The target is a CARDB domain-containing protein from Eubacteriales.

Target sequence: MFYVTTGILDNTAVGDGRPTFTLNIRITNNGLVNDTVQIIGFYINGDTKVQYVSEIITLVPEGALNRSYYANLDAFEFQFMTIHNSMEISVWGKSANNNLNPAHRVLPSELNRIPL

Starting binder: QISLTHPEAGVELYLVGDDLIVQVDFDNDDGTDTTVFYKISDDGYKMVGGEPTDEQEKIVLEIVEEAKKKFKKYLKKKRKSQ

Predicted starting complex, target first:
């Protein structure tokens, strides 16, 4: 079991709106066997982390996935749990105009492992 | 605990504070995707993101009306359970 997180990402409004409206989660299975990922999304309400996303997806070897989630929230965190260590995961923030927001790009090497 | 499906679109529902966010996804013929967001609150509902076609908007509003019914039931149940 492998468990990684973006940590809490700040998305506080600047001017008229929040910089990121949607998160695109990109996952590929670079392993030799089927693997399963649980995607868990949280938003922050005051001092509390509140889960608002929970999905389980299985990918065959060389399978790829793109999932879009609502993210027009002041702060959010995404966590990923996989059975094997062969899933490559990246996170891509997008504005309301569907433009990439580099401030909320999380590459595979930037995901922090949560000890089990 | 609230879910909804539709034969012509992907649907995702999110509980955010006191509101329900409705996400509707379409696969367009040109290979692009259209995503539409509605917010359902005490005041009613409104589009909060996306640029649907007229045909897509009809489908979105069907989904939003059904989501509103499910949200009402959810709020009733939540009040009873304390």
């Amino acid at each position: 079991m492998f468990y990684v997180t973006t940590g809490i990402l700040d998305n506080t409004a600047v001017g008229d709106g929040r910089p990121t409206f949607t998160l695109n989660i990109r996952i590929t299975n670079n392993g030799l066997v089927n693997d399963t990922v649980q995607i868990i999304g949280f938003y922050i309400n005051g001092d509390t982390k509140v889960q608002y996303v929970s999905e389980i997806i299985t990918l065959v070897p060389e399978g790829a996935l793109n999932r879009s989630y609502y993210a027009n929230l002041d702060a959010f965190e995404f966590q990923f749990m996989t059975i094997h260590n062969s899933m490559e995961i990246s996170v891509w923030g997008k504005s309301a105009n569907n433009n990439l927001n580099p401030a909320h790009r999380v590459l595979p090497s930037e995901l922090n492992r949560i000890p089990l | 605990q609230i879910s909804l499906t539709h034969p012509e679109a992907g649907v995702e529902l999110y509980l955010v504070g006191d509101d329900l966010i409705v996400q509707v996804d379409f696969d367009n013929d040109d290979g692009t995707d259209t995503t539409v967001f509605y917010k359902i609150s005490d005041d009613g509902y409104k589009m909060v993101g996306g640029e649907p076609t007229d045909e897509q908007e009809k489908i979105v509003l069907e989904i939003v009306e059904e989501a509103k019914k499910k949200f009402k039931k959810y709020l009733k149940k939540k009040r009873k359970s304390q």

All structures and changes in binding described here are computational predictions, not laboratory observations.

## I21L and F37H

The binder's Ile21 (second strand) and Phe37 (third strand) both rested against the target's Tyr70, and Phe37 also reached its Phe21. With I21L and F37H, the mutant ranked lower, so the starting design remained the baseline. Both new residues still met Tyr70, but the smaller, more polar histidine lost Phe21, which may explain the drop.

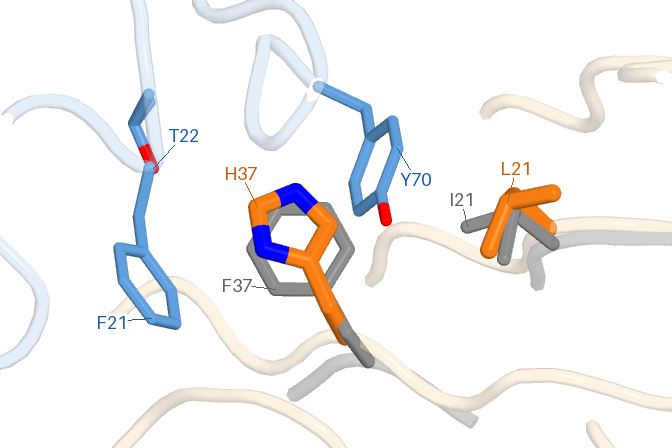
F37H and I21L beside target Phe21, Thr22 and Tyr70, with old side chains gray, new ones orange and target residues blue. Here and below, any dashes link polar atoms that lie close in one sampled model; only those that persist from model to model count as bonds in the text.

## V16M and G17E

V16M replaced a first-strand valine touching target Tyr43 and Leu73, and G17E a loop glycine whose backbone hydrogen-bonded to Tyr43. The ranking hardly moved, and the baseline stayed. Methionine traded Leu73 for the target's Tyr52 and Tyr70, while glutamate bonded to its Asn45 instead of Tyr43, so gains and losses may have cancelled.

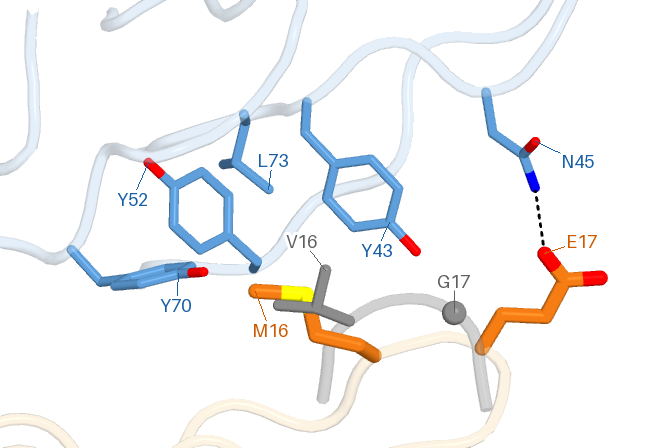
V16M and G17E with target Tyr43, Asn45, Tyr52, Tyr70 and Leu73.

## E12A and Y14F

On the binder's first strand, Glu12 sat near the like-charged target Glu55. Nearby Tyr14 nestled among target Tyr52, Val53, Tyr69 and Tyr70, hydrogen-bonding to the backbone of the last. After E12A and Y14F, the modelled interface deteriorated. Phenylalanine kept the ring's neighbours but had no hydroxyl for the bond, and alanine made no lasting contact. The lost bond probably outweighed any relief from repulsion.

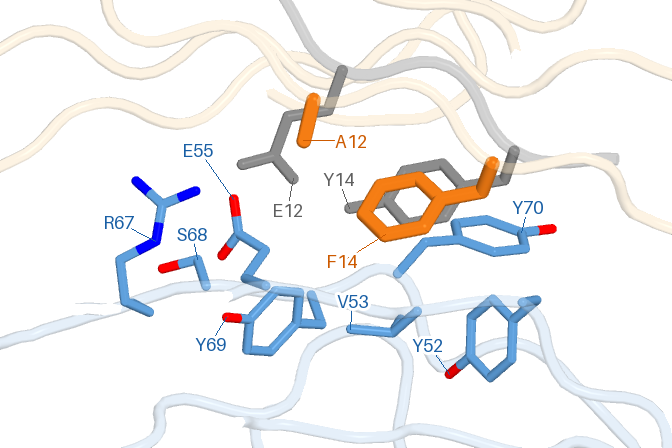
Y14F and E12A near target Tyr52, Val53, Glu55, Tyr69 and Tyr70.

## Y14F and F37W

Y14F again removed the hydroxyl bonded to target Tyr70, while F37W enlarged the ring facing target Phe21 and Tyr70. This mutant ranked about level with the baseline and was not kept. Tryptophan added a contact with target Thr22, perhaps offsetting the missing bond.

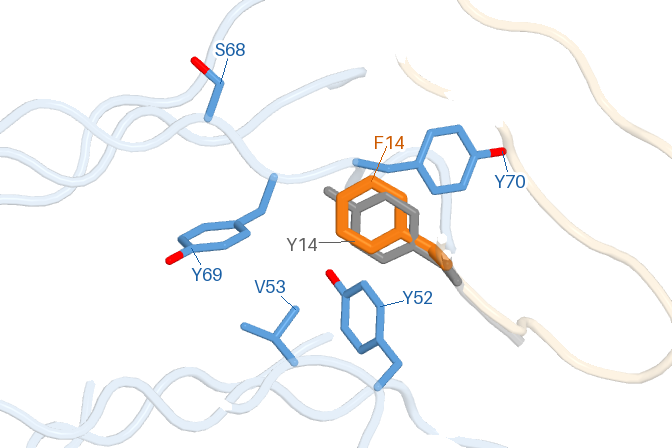
Y14F among target Tyr52, Val53, Tyr69 and Tyr70.

## F37M and G49D

F37M replaced the ring lying against target Phe21 and Tyr70, and G49D changed a fourth-strand glycine that only grazed Phe21. The pair was expected to hurt badly. The binder could not be placed reliably, so any explanation is tentative, but losing a ring and adding a charge could both suit this aromatic patch poorly.

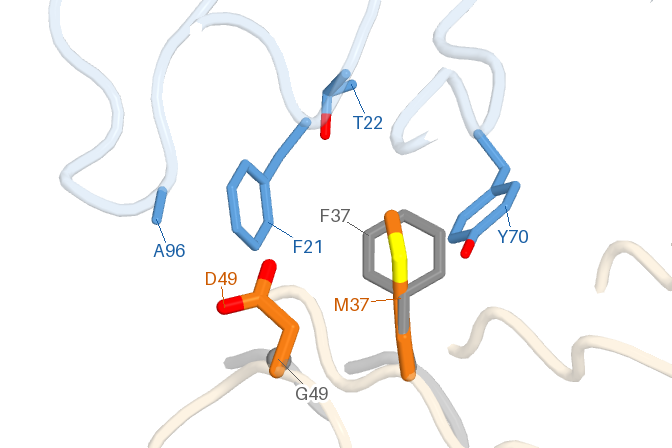
F37M and G49D near target Phe21, Thr22, Tyr70 and Ala96.

## Q23I and F37M

The binder's second-strand Gln23 hydrogen-bonded to the backbone of target Ser68. Combining Q23I with F37M, opposite target Phe21 and Tyr70, gave a mutant that ranked far lower. Its binding geometry was uncertain. An isoleucine side chain cannot make that bond, though F37M, shared with the previous mutant, was also a suspect.

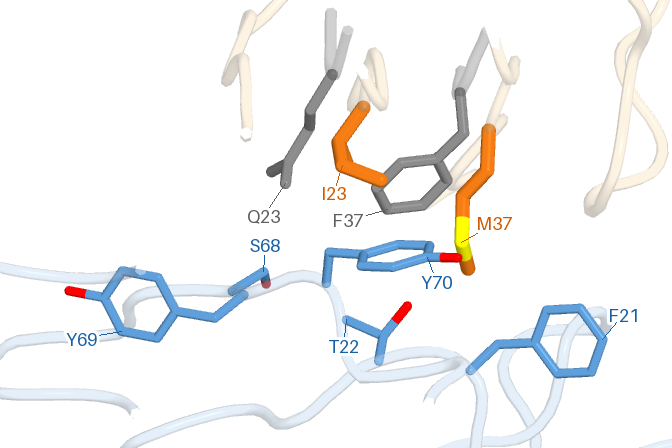
F37M and Q23I with target Phe21, Ser68 and Tyr70.

## Y14M and I21F

Y14M took the binder's ring out from among target Tyr52, Val53, Tyr69 and Tyr70, while I21F put a ring where isoleucine had met Tyr70. The modelled interface deteriorated. Methionine lost both Tyr69 and the backbone bond to Tyr70. New contacts elsewhere, including a hydrogen bond from binder Asp33 to target Asn66, apparently could not compensate.

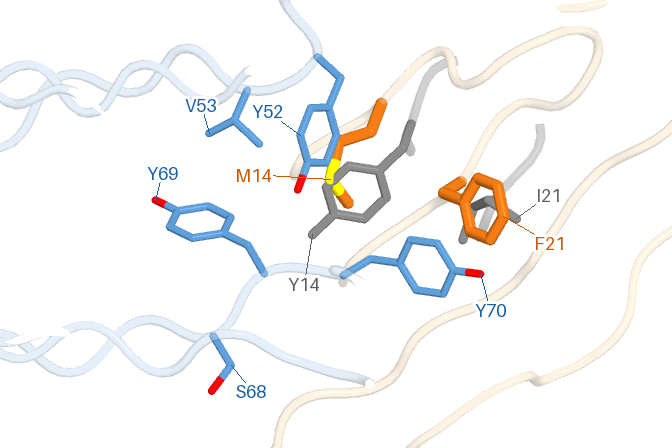
Y14M and I21F beside target Tyr52, Val53, Tyr69 and Tyr70.

## M47K and K70L

M47K, on the fourth strand, and K70L, on the helix, changed binder residues that had no consistent partner on the target. They were expected to make little difference and were left behind. Neither new side chain engaged the target either, which probably explains the tie.

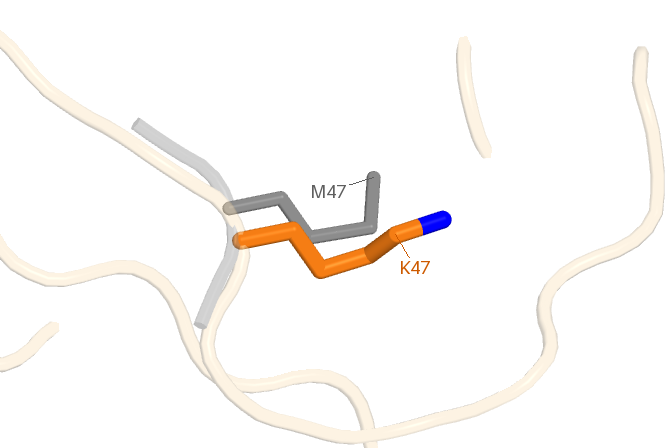
M47K, with no target residue near enough to draw.

## I21M and F37W

I21M and F37W altered two binder side chains that leaned on target Tyr70. The ranking fell steeply, and the model settled on no dependable arrangement. Tryptophan had been tolerated alongside Y14F, so the trouble may have come from giving up the stiff, branched isoleucine, or from the combination.

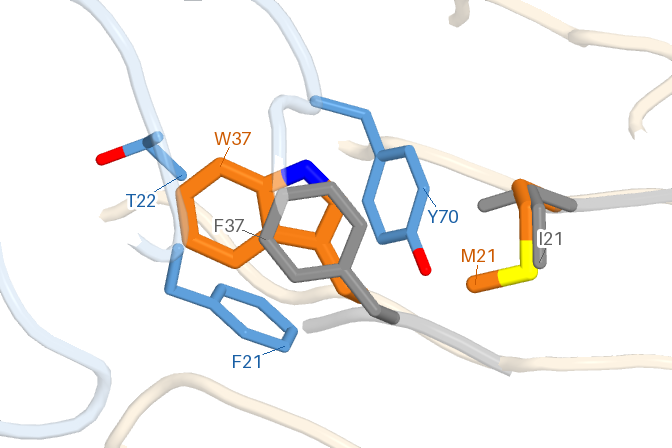
F37W and I21M near target Phe21, Thr22 and Tyr70.

## E12I and Q23T

E12I removed the negative charge beside target Glu55, and Q23T shortened the side chain bonded to target Ser68. This mutant ranked lower, with a placement too uncertain to reveal contacts. Threonine may have been too short to take over glutamine's bond.

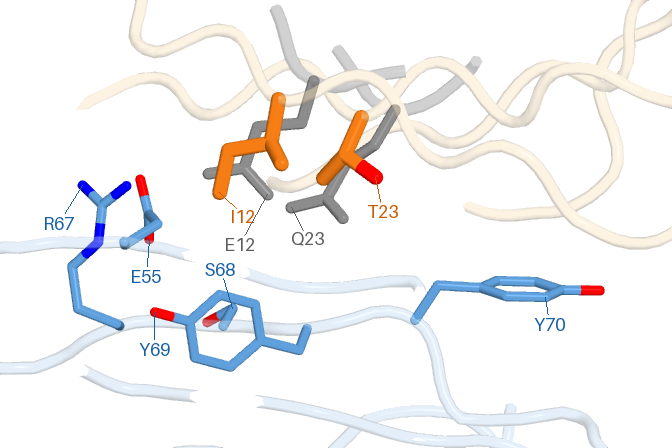
E12I and Q23T with target Glu55, Arg67, Ser68 and Tyr69.

## V16I and V48I

Binder Val16 touched target Tyr43 and Leu73, while Val48, on the fourth strand, just brushed target Phe21. V16I and V48I added one carbon to each. The modelled interface improved, and this mutant became the baseline.

Ile16 kept its partners and gained target Tyr52 and Tyr70. Ile48 settled against Phe21 and Tyr70, and binder Phe37 now reached target Thr22. The isoleucines probably filled small gaps while preserving the branched shape that strands favor, though neither was tested alone.

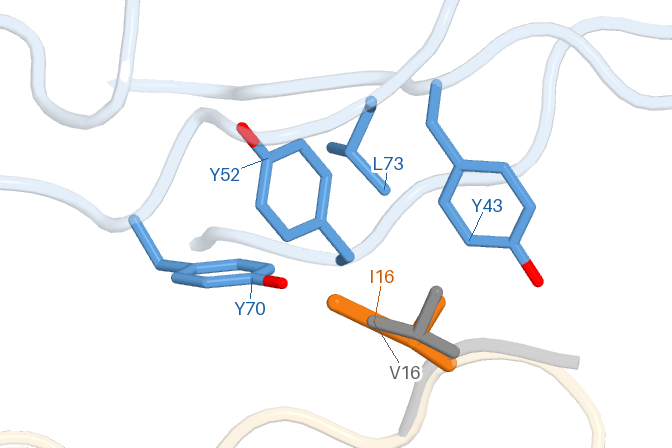
V16I among target Tyr43, Tyr52, Tyr70 and Leu73.

## I16Y and G17V

I16Y enlarged the residue now surrounded by target Tyr43, Tyr52, Tyr70 and Leu73, and G17V replaced the glycine bonded to Tyr43. These swaps were expected to hurt severely. Tyrosine kept the same neighbours, but valine lost the backbone bond and only skimmed target Tyr43 and Asn45. Since glutamate had been tolerated without that bond, valine's branching may have strained the loop, or tyrosine may have crowded its site.

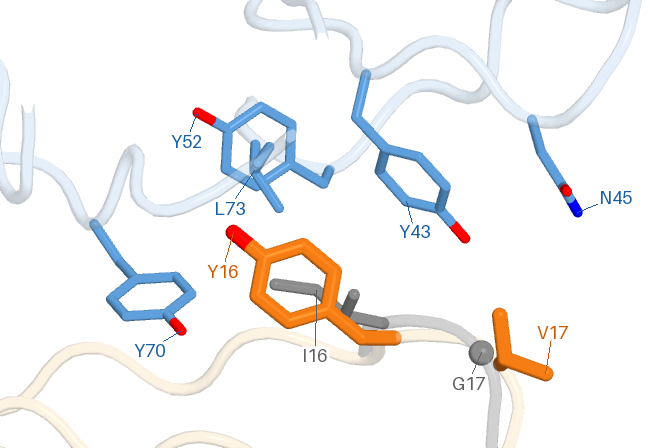
I16Y and G17V beside target Tyr43, Asn45, Tyr52, Tyr70 and Leu73.

## L15I and G49M

The binder's first-strand Leu15 lay at the fringe of target Tyr43 and Tyr52, and its Gly49 scarcely reached target Phe21. With L15I and G49M the mutant ranked higher, and both swaps joined the baseline.

Ile15 remained marginal, whereas Met49 stretched across target Phe21 and Ala96. That added nonpolar contact seems the likelier source of the gain, which came even though binder Ile16 slipped away from target Tyr70. A contribution from L15I cannot be excluded.

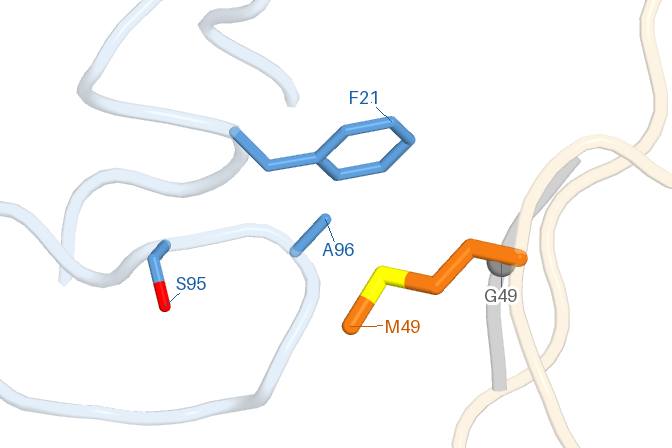
G49M with target Phe21, Ser95 and Ala96.

## E12T and F37R

E12T neutralized the position near target Glu55, and F37R put a charge in place of the ring touching target Phe21, Thr22 and Tyr70. The ranking was essentially unchanged, so the baseline stood.

Thr12 found no stable partner. Arg37 hydrogen-bonded to Thr22 and lay along Tyr70, which binder Ile16 also regained, but binder positions 37, 48 and 49 all lost Phe21. The new interactions and reduced repulsion may have balanced that loss.

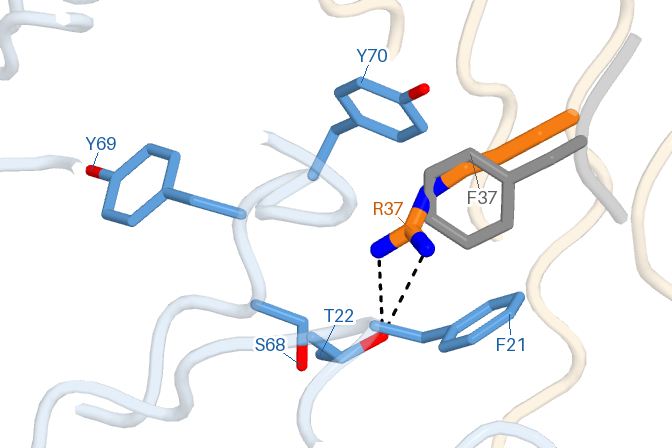
F37R near target Phe21, Thr22 and Tyr70.

## E12D and F37S

E12D shortened the acid near target Glu55, and F37S removed the ring spanning target Phe21, Thr22 and Tyr70. Here the modelled interface deteriorated. Asp12 merely grazed target Ser68, Ser37 held no contact, and binder Ile48 lost Phe21. Unlike arginine, serine was presumably too small to replace any of the ring's packing.

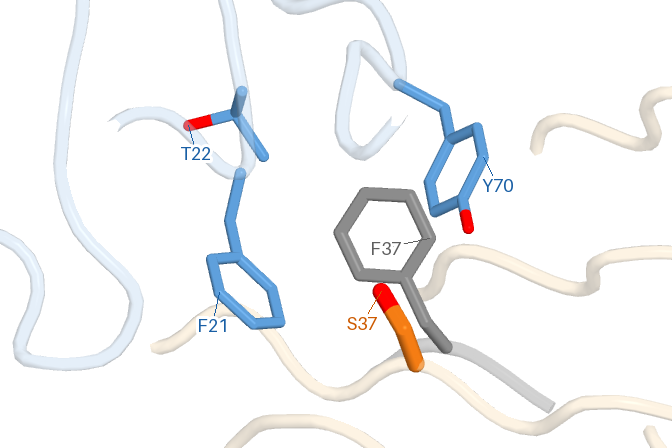
F37S beside target Phe21, Thr22 and Tyr70.

## I21Y and Q23S

On the second strand, I21Y changed the residue resting on target Tyr70, and Q23S the one bonded to target Ser68. The mutant ranked much lower and yielded no trustworthy complex. Tyrosine may have been too bulky or serine too short, but there were no reliable contacts to tell which.

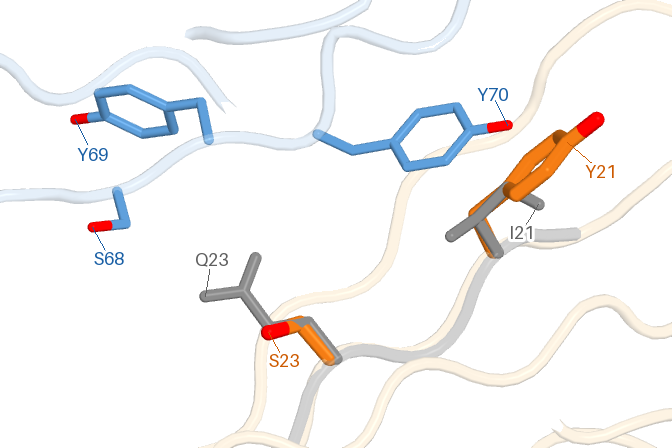
Q23S and I21Y laid onto the baseline's pose, with target Ser68, Tyr69 and Tyr70.

## E12R and T35M

E12R reversed the charge facing target Glu55, while T35M lengthened a third-strand residue that had no regular contact. The pair was expected to help and was kept.

Arg12 formed a salt bridge with Glu55 and lay against target Tyr69, and Met35 reached target Ser68. Earlier swaps at position 12 had at most removed the repulsion. Turning it into attraction plausibly helped despite the target's positive Arg67 nearby, although the methionine may also have contributed.

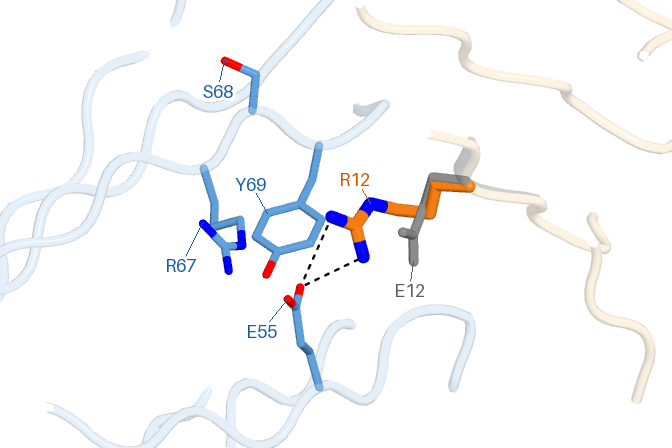
E12R with target Glu55, Arg67, Ser68 and Tyr69.

## What this target wants

That last mutant was the best overall. It carried E12R, L15I, V16I, T35M, V48I and G49M, ranked far higher than the start, and had a confidently predicted interface.

Final binder: QISLTHPEAGVRLYIIGDDLIVQVDFDNDDGTDTMVFYKISDDGYKMIMGEPTDEQEKIVLEIVEEAKKKFKKYLKKKRKSQ

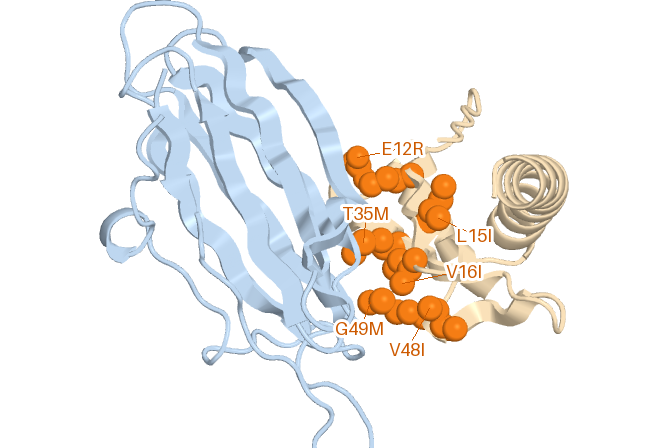
The final complex, with the target pale blue, the binder pale orange and side chains that differ from the start as orange spheres.

The predictions favor a binder whose strands cover the target's exposed aromatic rings with closely fitting nonpolar side chains. Binder Ile16 meets target Tyr43, Tyr52 and Leu73, binder Ile21 and Phe37 cover target Tyr70, and binder Phe37, Ile48 and Met49 gather around target Phe21.

They also favor a few well-placed polar groups: binder Tyr14 and Gln23 bonding to the target backbone at Tyr70 and Ser68, and the binder's Gly17 backbone bonding to target Tyr43. A long, positive residue at binder position 12 complements target Glu55, and it ranked well together with a methionine at 35 reaching Ser68.

Because swaps came in pairs, the cautions are inferences. Every mutant that replaced binder Ile21 or Gln23 ranked lower, and none that replaced Tyr14 ranked higher. The predictions also argue against histidine, methionine or serine at binder position 37, aspartate at 49, and tyrosine at 16 combined with valine at 17.